The starting design is a 65-residue helical minibinder, and it lies against a largely strand-built surface of its target, a rhodanese-related sulfurtransferase from Acidobacteriota (possibly one domain of that protein).

Target sequence: MALEVEQIRSLEMSELNLITKLADWYSQQCNGEWEHRSGIDIGTLDNPGWILKVNLRETPLEAVKFEPISATKGESDWIDCQKRDGQFVGAGDPSKLALILEHFLRFAGKL

Starting binder: SERKRRARELNRREAEEIMERYPGDREAAFEALDDLRDYFVRKYKLTSAYRDIALYKKEYLERNQ

Computed backbone of the complex, before any changes:
């Protein structure tokens, strides 16, 4: 009984790691100015899907090269991550939010 | 809804025209497609363009093996 609870708790903490790491990265960039320029935006897409935009200007990541990621298998299985116009932009189908976060965090050196 | 349907068709036609402007330079053409997507998202809030441009690129690659 106790081992099952500890195993479940460990798995849940592992799966929540992406959110905590994103929040930590965000906190490290906040300086009273950067966050006023839409520091991180997470939203949904019409057809449907997720989008993550992260402002990279005046962060250490501004000058770091990001190799674009594109894996489109169909209307319901697609992801596209790229660095453009001073931003990380990750978009994908409804199942891709965690993978988008993972790609950003690997780019940021936090995974 | 009828305006959204026309816009999607216009986006495909404009995508075709972009590819024709960059013969032999697929990377530049795909960069210009990303610019087209960003323009429509910014100006018209057409967020469906993220998937639609990704699908167009996949279809283009399949046609031009």
């Amino acid at each position: 009984m106790a081992l099952e609870v500890e195993q479940i708790r460990s798995l849940e903490m592992s799966e929540l790691n992406l959110i905590t790491k994103l929040a930590d990265w965000y906190s490290q960039q906040c300086n009273g100015e950067w966050e006023h320029r839409s520091g991180i935006d997470i939203g949904t897409l019409d057809n449907p899907g997720w989008i993550l935009k992260v402002n990279l200007r005046e962060t250490p990541l501004e000058a770091v090269k990001f190799e674009p990621i594109s894996a489109t298998k169909g209307e319901s299985d697609w992801i596209d991550c790229q660095k453009r116009d001073g931003q990380f932009v990750g978009a994908g189908d409804p199942s891709k939010l965690a993978l988008i976060l993972e790609h950003f965090l690997r780019f940021a050196g936090k995974l | 809804s009828e305006r959204k349907r026309r816009a999607r068709e216009l986006n495909r036609r404009e995508a075709e025209e972009i590819m024709e402007r960059y013969p032999g330079d697929r990377e530049a053409a795909f960069e210009a497609l990303d610019d087209l997507r960003d323009y429509f998202v910014r100006k018209y809030k057409l967020t469906s363009a993220y998937r639609d441009i990704a699908l167009y690129k996949k279809e283009y690659l399949e046609r031009n093996q």

On binder helix 2, Glu31, Asp34, Asp35 and Asp38 form salt bridges with target Arg84, while Asp34 and Arg37 hydrogen-bond to target Gln82. On helix 3, Tyr50 rests on a hydrophobic patch made by the target's Leu45, Ile51, Trp78, Val89 and Ala91, with Thr47, Ser48, Arg51, Leu55 and Lys58 touching the surrounding strands and loops.

All structures and binding outcomes here come from computation, not measurement. Each round mutates the binder's best version so far, called the parent.

## Round 1: Asparagines in helix 3

What does Y50N/D52N do? It is expected to hurt badly, leaving no reliable model of the complex. Binder Tyr50 covers the hydrophobic patch, whereas Asp52 only grazes target Asn47. A small polar asparagine is a poor substitute for an aromatic ring, so position 50 is the likelier cause, though the mutations are not separated.

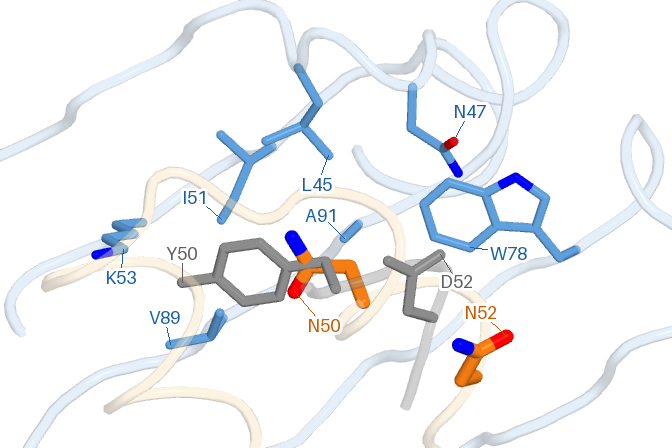
Y50N/D52N near target Leu45, Asn47, Ile51 and Trp78, with old side chains in gray, new ones in orange and target residues in blue. Only one of the repeated predictions is pictured each time, with dashes for its possible hydrogen bonds; a bond that most other predictions lack is treated as absent in the text.

## Round 2: Along helix 3

How does T47I/A54T/L55M fare? The predicted effect is strongly negative, and the binder finds no convincing placement. In the parent, Thr47 touches target Leu45 and hydrogen-bonds to the backbone of Asp46, Ala54 skims target Thr72 and Trp78, and Leu55 meets target Gly74 and Glu75. Isoleucine lacks threonine's hydroxyl and the other replacements change shape, so any could be responsible.

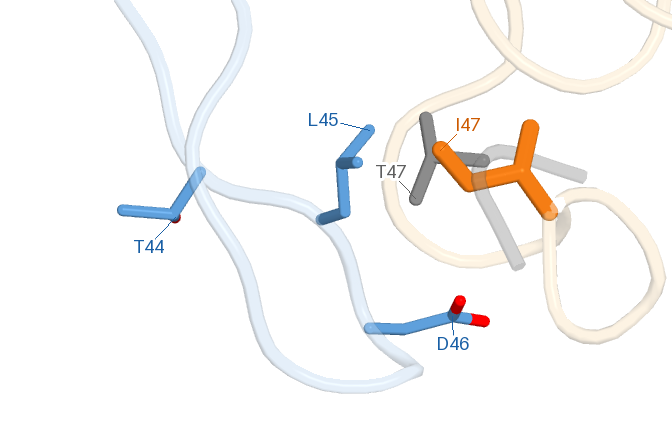
T47I beside target Thr44, Leu45 and Asp46.

## Round 3: Positions 34 and 54

What comes of D34R/A54G? Predicted binding is essentially unchanged, and the parent stays. Binder Arg34 gives up aspartate's links to target Gln82 and Arg84, reaching Pro68 instead and bringing positive charge near Arg84. Gly54, like alanine, makes only glancing contact. That salt bridge seems dispensable here, perhaps because neighboring binder carboxylates still serve Arg84.

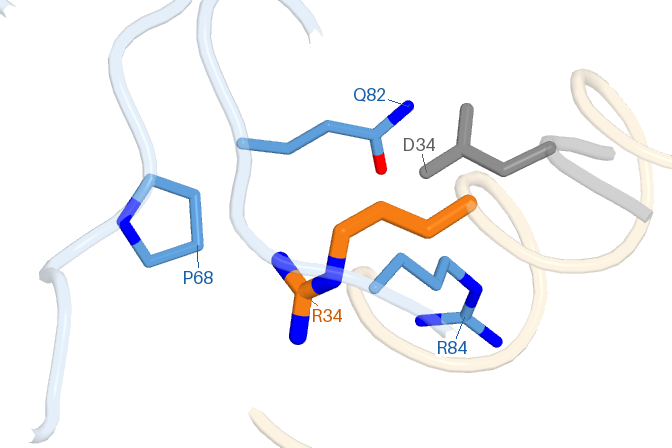
D34R with target Pro68, Gln82 and Arg84.

## Round 4: Methionines on both helices

Does the interface accept R37M/L55M/K57M? This set is predicted to diminish binding sharply, with no dependable complex. Methionine cannot reproduce binder Arg37's hydrogen bond to target Gln82. The set also reshapes Leu55 and removes the charge of Lys57, which lies near target Asp80, so the blame cannot be assigned.

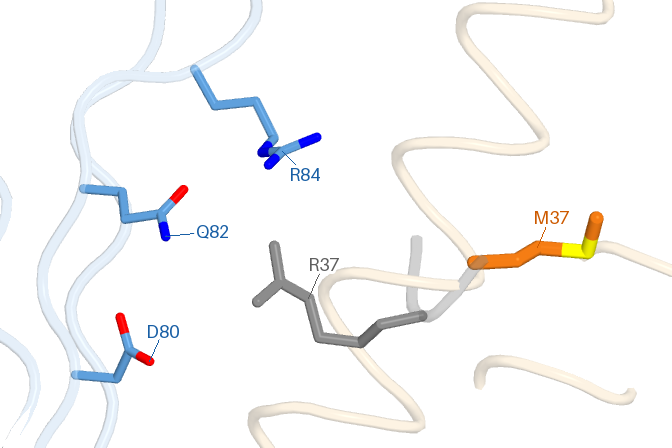
R37M near target Asp80, Gln82 and Arg84.

## Round 5: A larger ring at 50

What happens with Y50W alone? It is expected to reduce affinity greatly, and the binder's position becomes uncertain. Tryptophan suits a hydrophobic patch in principle, but it is bulkier than tyrosine and lacks the hydroxyl. With these binder neighbors, it may be unable to settle among target Leu45, Ile51 and Trp78.

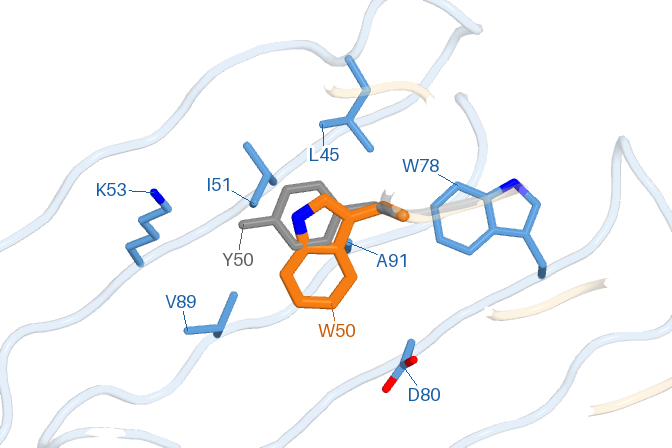
Y50W among target Leu45, Ile51, Trp78, Val89 and Ala91.

## Round 6: Arginine to glutamine

How about R8Q/R37Q? The pair is expected to hurt severely, and no trustworthy complex emerges. Binder Arg8, on helix 1, has no lasting target contact, which points suspicion toward Arg37. Glutamine can hydrogen-bond, but it is shorter and neutral and may not preserve the link to target Gln82.

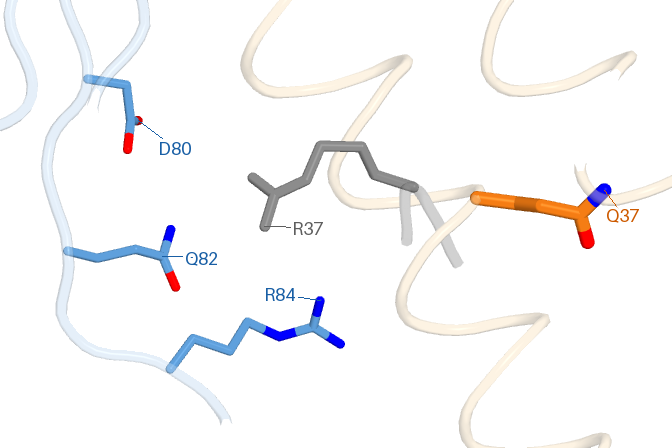
R37Q facing target Asp80, Gln82 and Arg84.

## Round 7: Lysine at 37

Can R37K stand in for the arginine? Its predicted effect is heavily negative, again without a credible binding mode. Lysine keeps the charge, so charge alone is not enough. The site around target Gln82 probably favors arginine's reach and its flat, hydrogen-bonding guanidinium group.

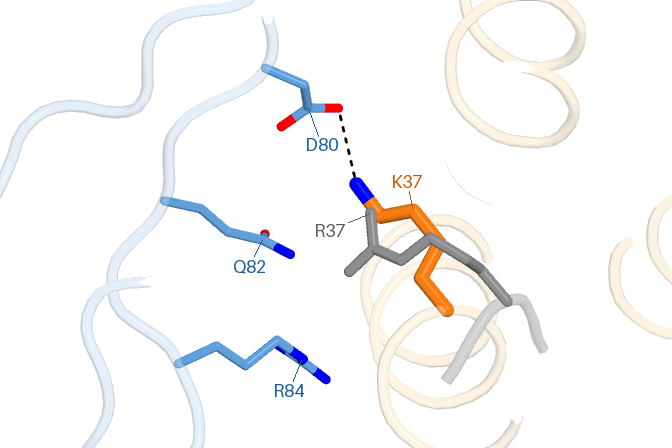
R37K alongside target Asp80, Gln82 and Arg84.

## Round 8: Beside the target's loops

What follows from S48T/R51N? A large drop in affinity is predicted, and the docking is unresolved. Binder Ser48 and Arg51 both hydrogen-bond with target Asn47, and Arg51 also lies against Glu75 and Trp78. Asparagine may be too short to span that surface, while threonine's extra methyl could crowd the loop.

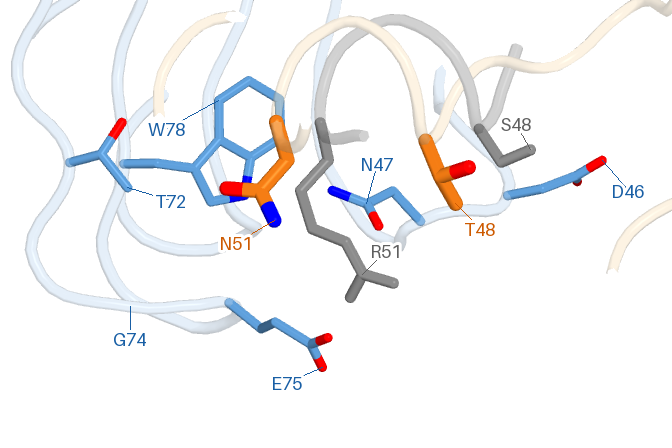
S48T/R51N near target Asn47, Glu75 and Trp78.

## Round 9: Helices 1 and 3

Where does R8P/Y50W/R51N lead? It is predicted to diminish binding steeply, with no well-defined complex. Binder Trp50 now sits beside a short asparagine that probably cannot replace Arg51's contacts with target Glu75 and Trp78. Proline could also disrupt helix 1, away from the interface.

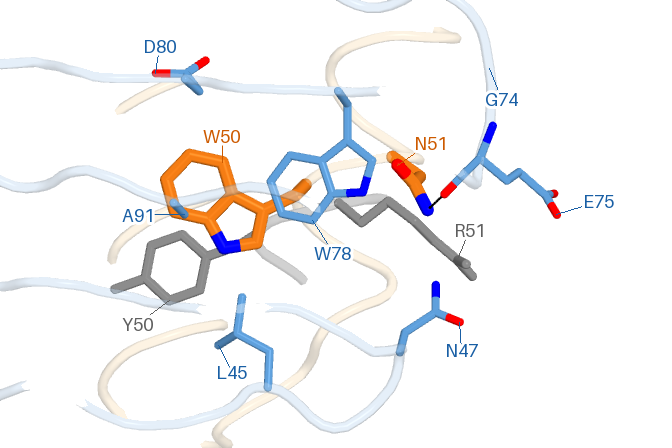
Y50W/R51N with target Leu45, Asn47, Glu75 and Trp78.

## Round 10: Methionine at 50

Is Y50M a match for the patch? It is expected to hurt a great deal, leaving the binder without a secure placement. Methionine is hydrophobic but slim and flexible, and it may lack the broad, rigid face that tyrosine presents to the target.

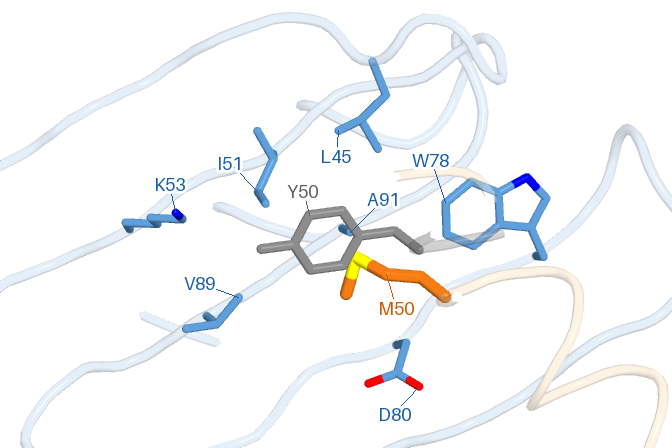
Y50M over target Leu45, Ile51, Trp78, Val89 and Ala91.

## Round 11: Positions 47, 50 and 51

What does T47E/Y50W/R51Y bring? The combination is expected to enhance affinity, and it becomes the parent. Binder Trp50 covers the same patch as tyrosine did. Tyr51 lets go of target Asn47, lies against Gly74, Glu75 and Trp78, and hydrogen-bonds to the Glu75 backbone. Glu47 keeps the bond to the backbone of target Asp46 and presses against that residue, despite their shared charge. Elsewhere, binder Arg26 and Lys57 gain salt bridges to target Glu67 and Asp80, respectively.

Y50W alone was strongly unfavorable, so tryptophan's value apparently depends on one or both new neighbors.

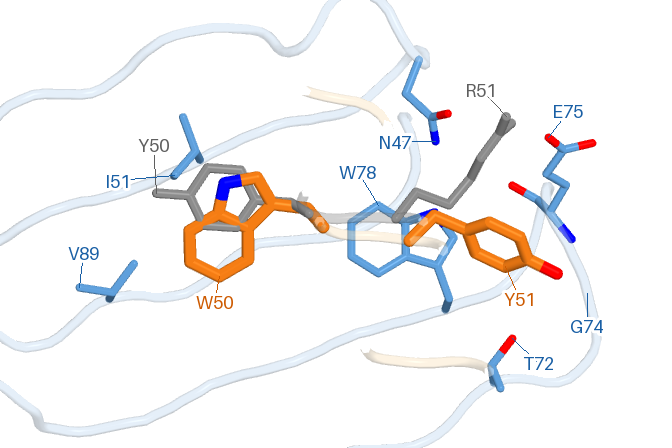
Y50W/R51Y against target Ile51, Gly74, Glu75, Trp78 and Val89.

## Round 12: Charges at 26 and 58

How does the new parent respond to R26K/K58E? The predicted effect is positive, and both mutations carry forward. Binder Lys26 loses the salt bridge to target Glu67. Glu58 still touches target Thr72, though lysine's backbone hydrogen bond there is absent in this model. Binder Tyr51 and Leu55 now also meet Thr72, so a closer seating of helix 3 may explain the gain.

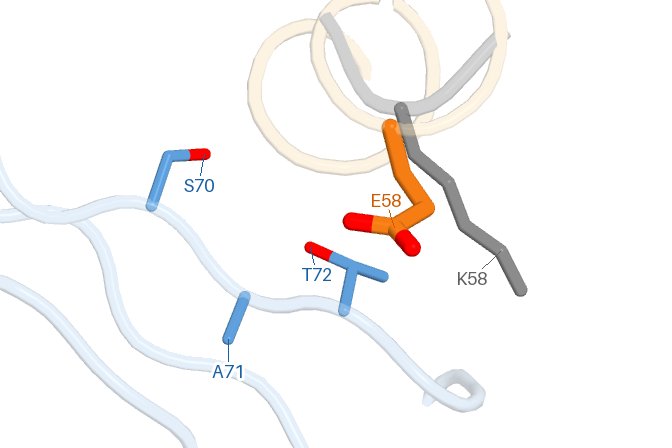
K58E next to target Ser70, Ala71 and Thr72.

## Round 13: Revisiting position 47

What if E47T restores the original residue? It is expected to reduce affinity drastically. Binder Thr47 hydrogen-bonds to both the backbone and side chain of target Asp46, yet packs less against it, and binder Trp50 and Ala54 lose contact with target Trp78. Glutamate clearly matters in this background, perhaps by positioning helix 3.

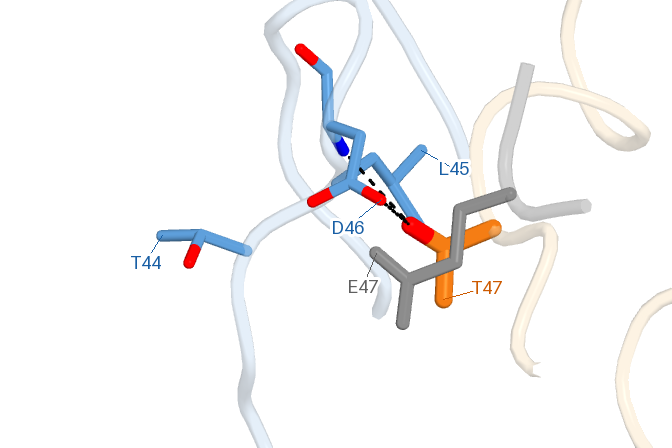
E47T by target Thr44, Leu45 and Asp46.

## Round 14: Proline and histidine

What is the result of D35P/E58H? The pair is predicted to diminish binding, so the parent stands. Binder Pro35 touches target Arg84 but cannot form a salt bridge, and neighboring Asp34 loses its bridge too. His58 still meets target Thr72. Lost charge pairing and proline's strain on helix 2 are plausible causes, though histidine may contribute.

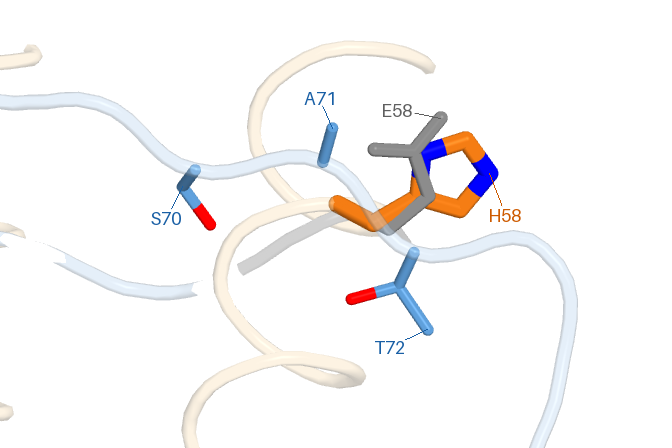
E58H near target Ser70, Ala71 and Thr72.

## Round 15: A smaller ring at 51

Does Y51H preserve the fit? Its predicted effect is very negative, with no believable complex. Binder Tyr51 stretches across target Thr72, Gly74, Glu75 and Trp78 and bonds to the Glu75 backbone. Histidine is shorter and more polar, and probably cannot do both jobs.

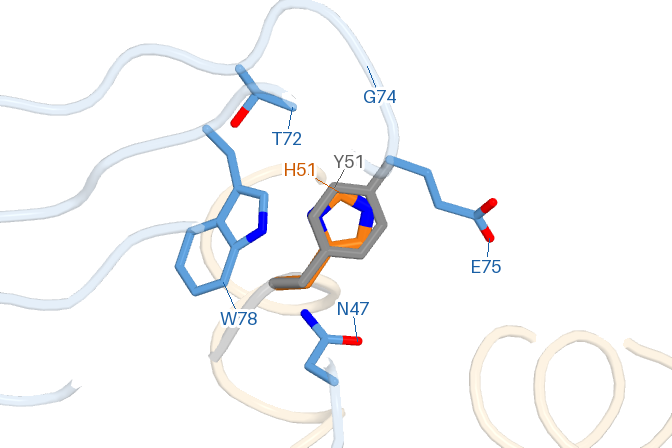
Y51H with target Thr72, Gly74, Glu75 and Trp78.

## Round 16: Alanine at 31

What does E31A change? It is predicted to boost binding and joins the parent. Binder Glu31 by now only brushes target Arg84, as does alanine, so little is sacrificed. The like-charge encounter between binder Glu47 and target Asp46 also disappears. Alanine may steady helix 2 or relieve its crowded negative charge, but local contacts do not explain the gain.

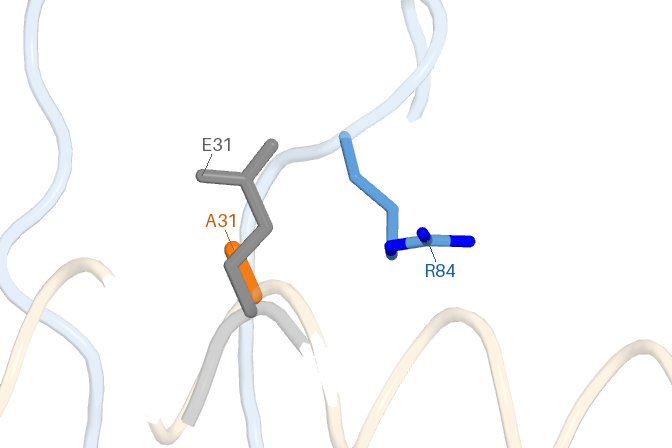
E31A near target Arg84.

## Round 17: Positions 47, 51 and 55

How does E47S/Y51R/L55I turn out? It is expected to hurt substantially, and no reliable arrangement is found. The mutations shorten binder Glu47 beside target Asp46, remove the Tyr51 ring from target Trp78, and alter Leu55 against target Thr72. Single replacements at 47 and 51 were already costly, so both are plausible culprits.

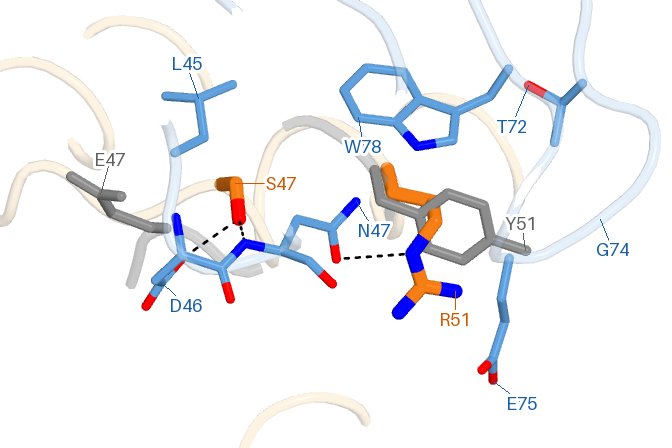
E47S/Y51R near target Asp46, Gly74, Glu75 and Trp78.

## What this target favors

The best design is the parent from round 16, carrying R26K/E31A/T47E/Y50W/R51Y/K58E. It is expected to bind far better than the start, and its modelled interface is confident.

Final binder: SERKRRARELNRREAEEIMERYPGDKEAAFAALDDLRDYFVRKYKLESAWYDIALYKEEYLERNQ

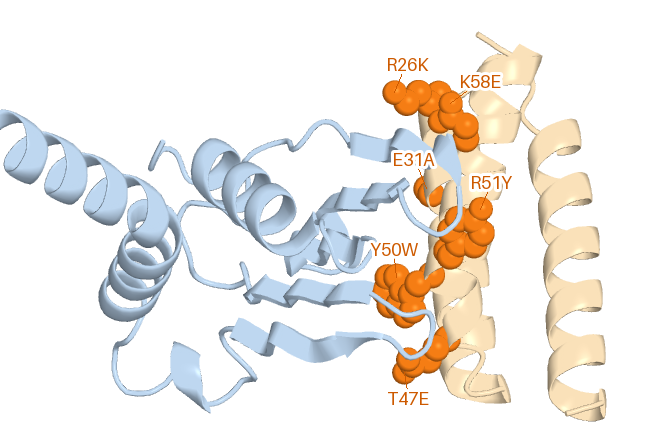
The final complex, with the target in pale blue, the binder in pale orange and side chains that differ from the start as orange spheres.

On binder helix 3, the predictions favor Glu47, Trp50 and Tyr51 as a set. Glutamate meets the target's Asp46 loop, tryptophan covers Leu45, Ile51, Val89 and Ala91, and tyrosine lies on Trp78 while bonding to the Glu75 backbone. Farther along, binder Ala54, Leu55 and Glu58 contact target Thr72, and Lys57 pairs with target Asp80, although none of these was varied alone.

On helix 2, they favor arginine at 37, which in the final model engages target Asp80 and Gln82. Binder Asp34, Asp35 and Asp38 offer negative charge to target Arg84, while alanine is preferred to glutamate at 31.

The predictions argue against non-aromatic residues at 50, shorter side chains at 47 and 51, replacing Arg37 even with lysine, and probably proline within the helices. They also caution against judging a residue in isolation, since Trp50 appears in a favored design only alongside Glu47 and Tyr51.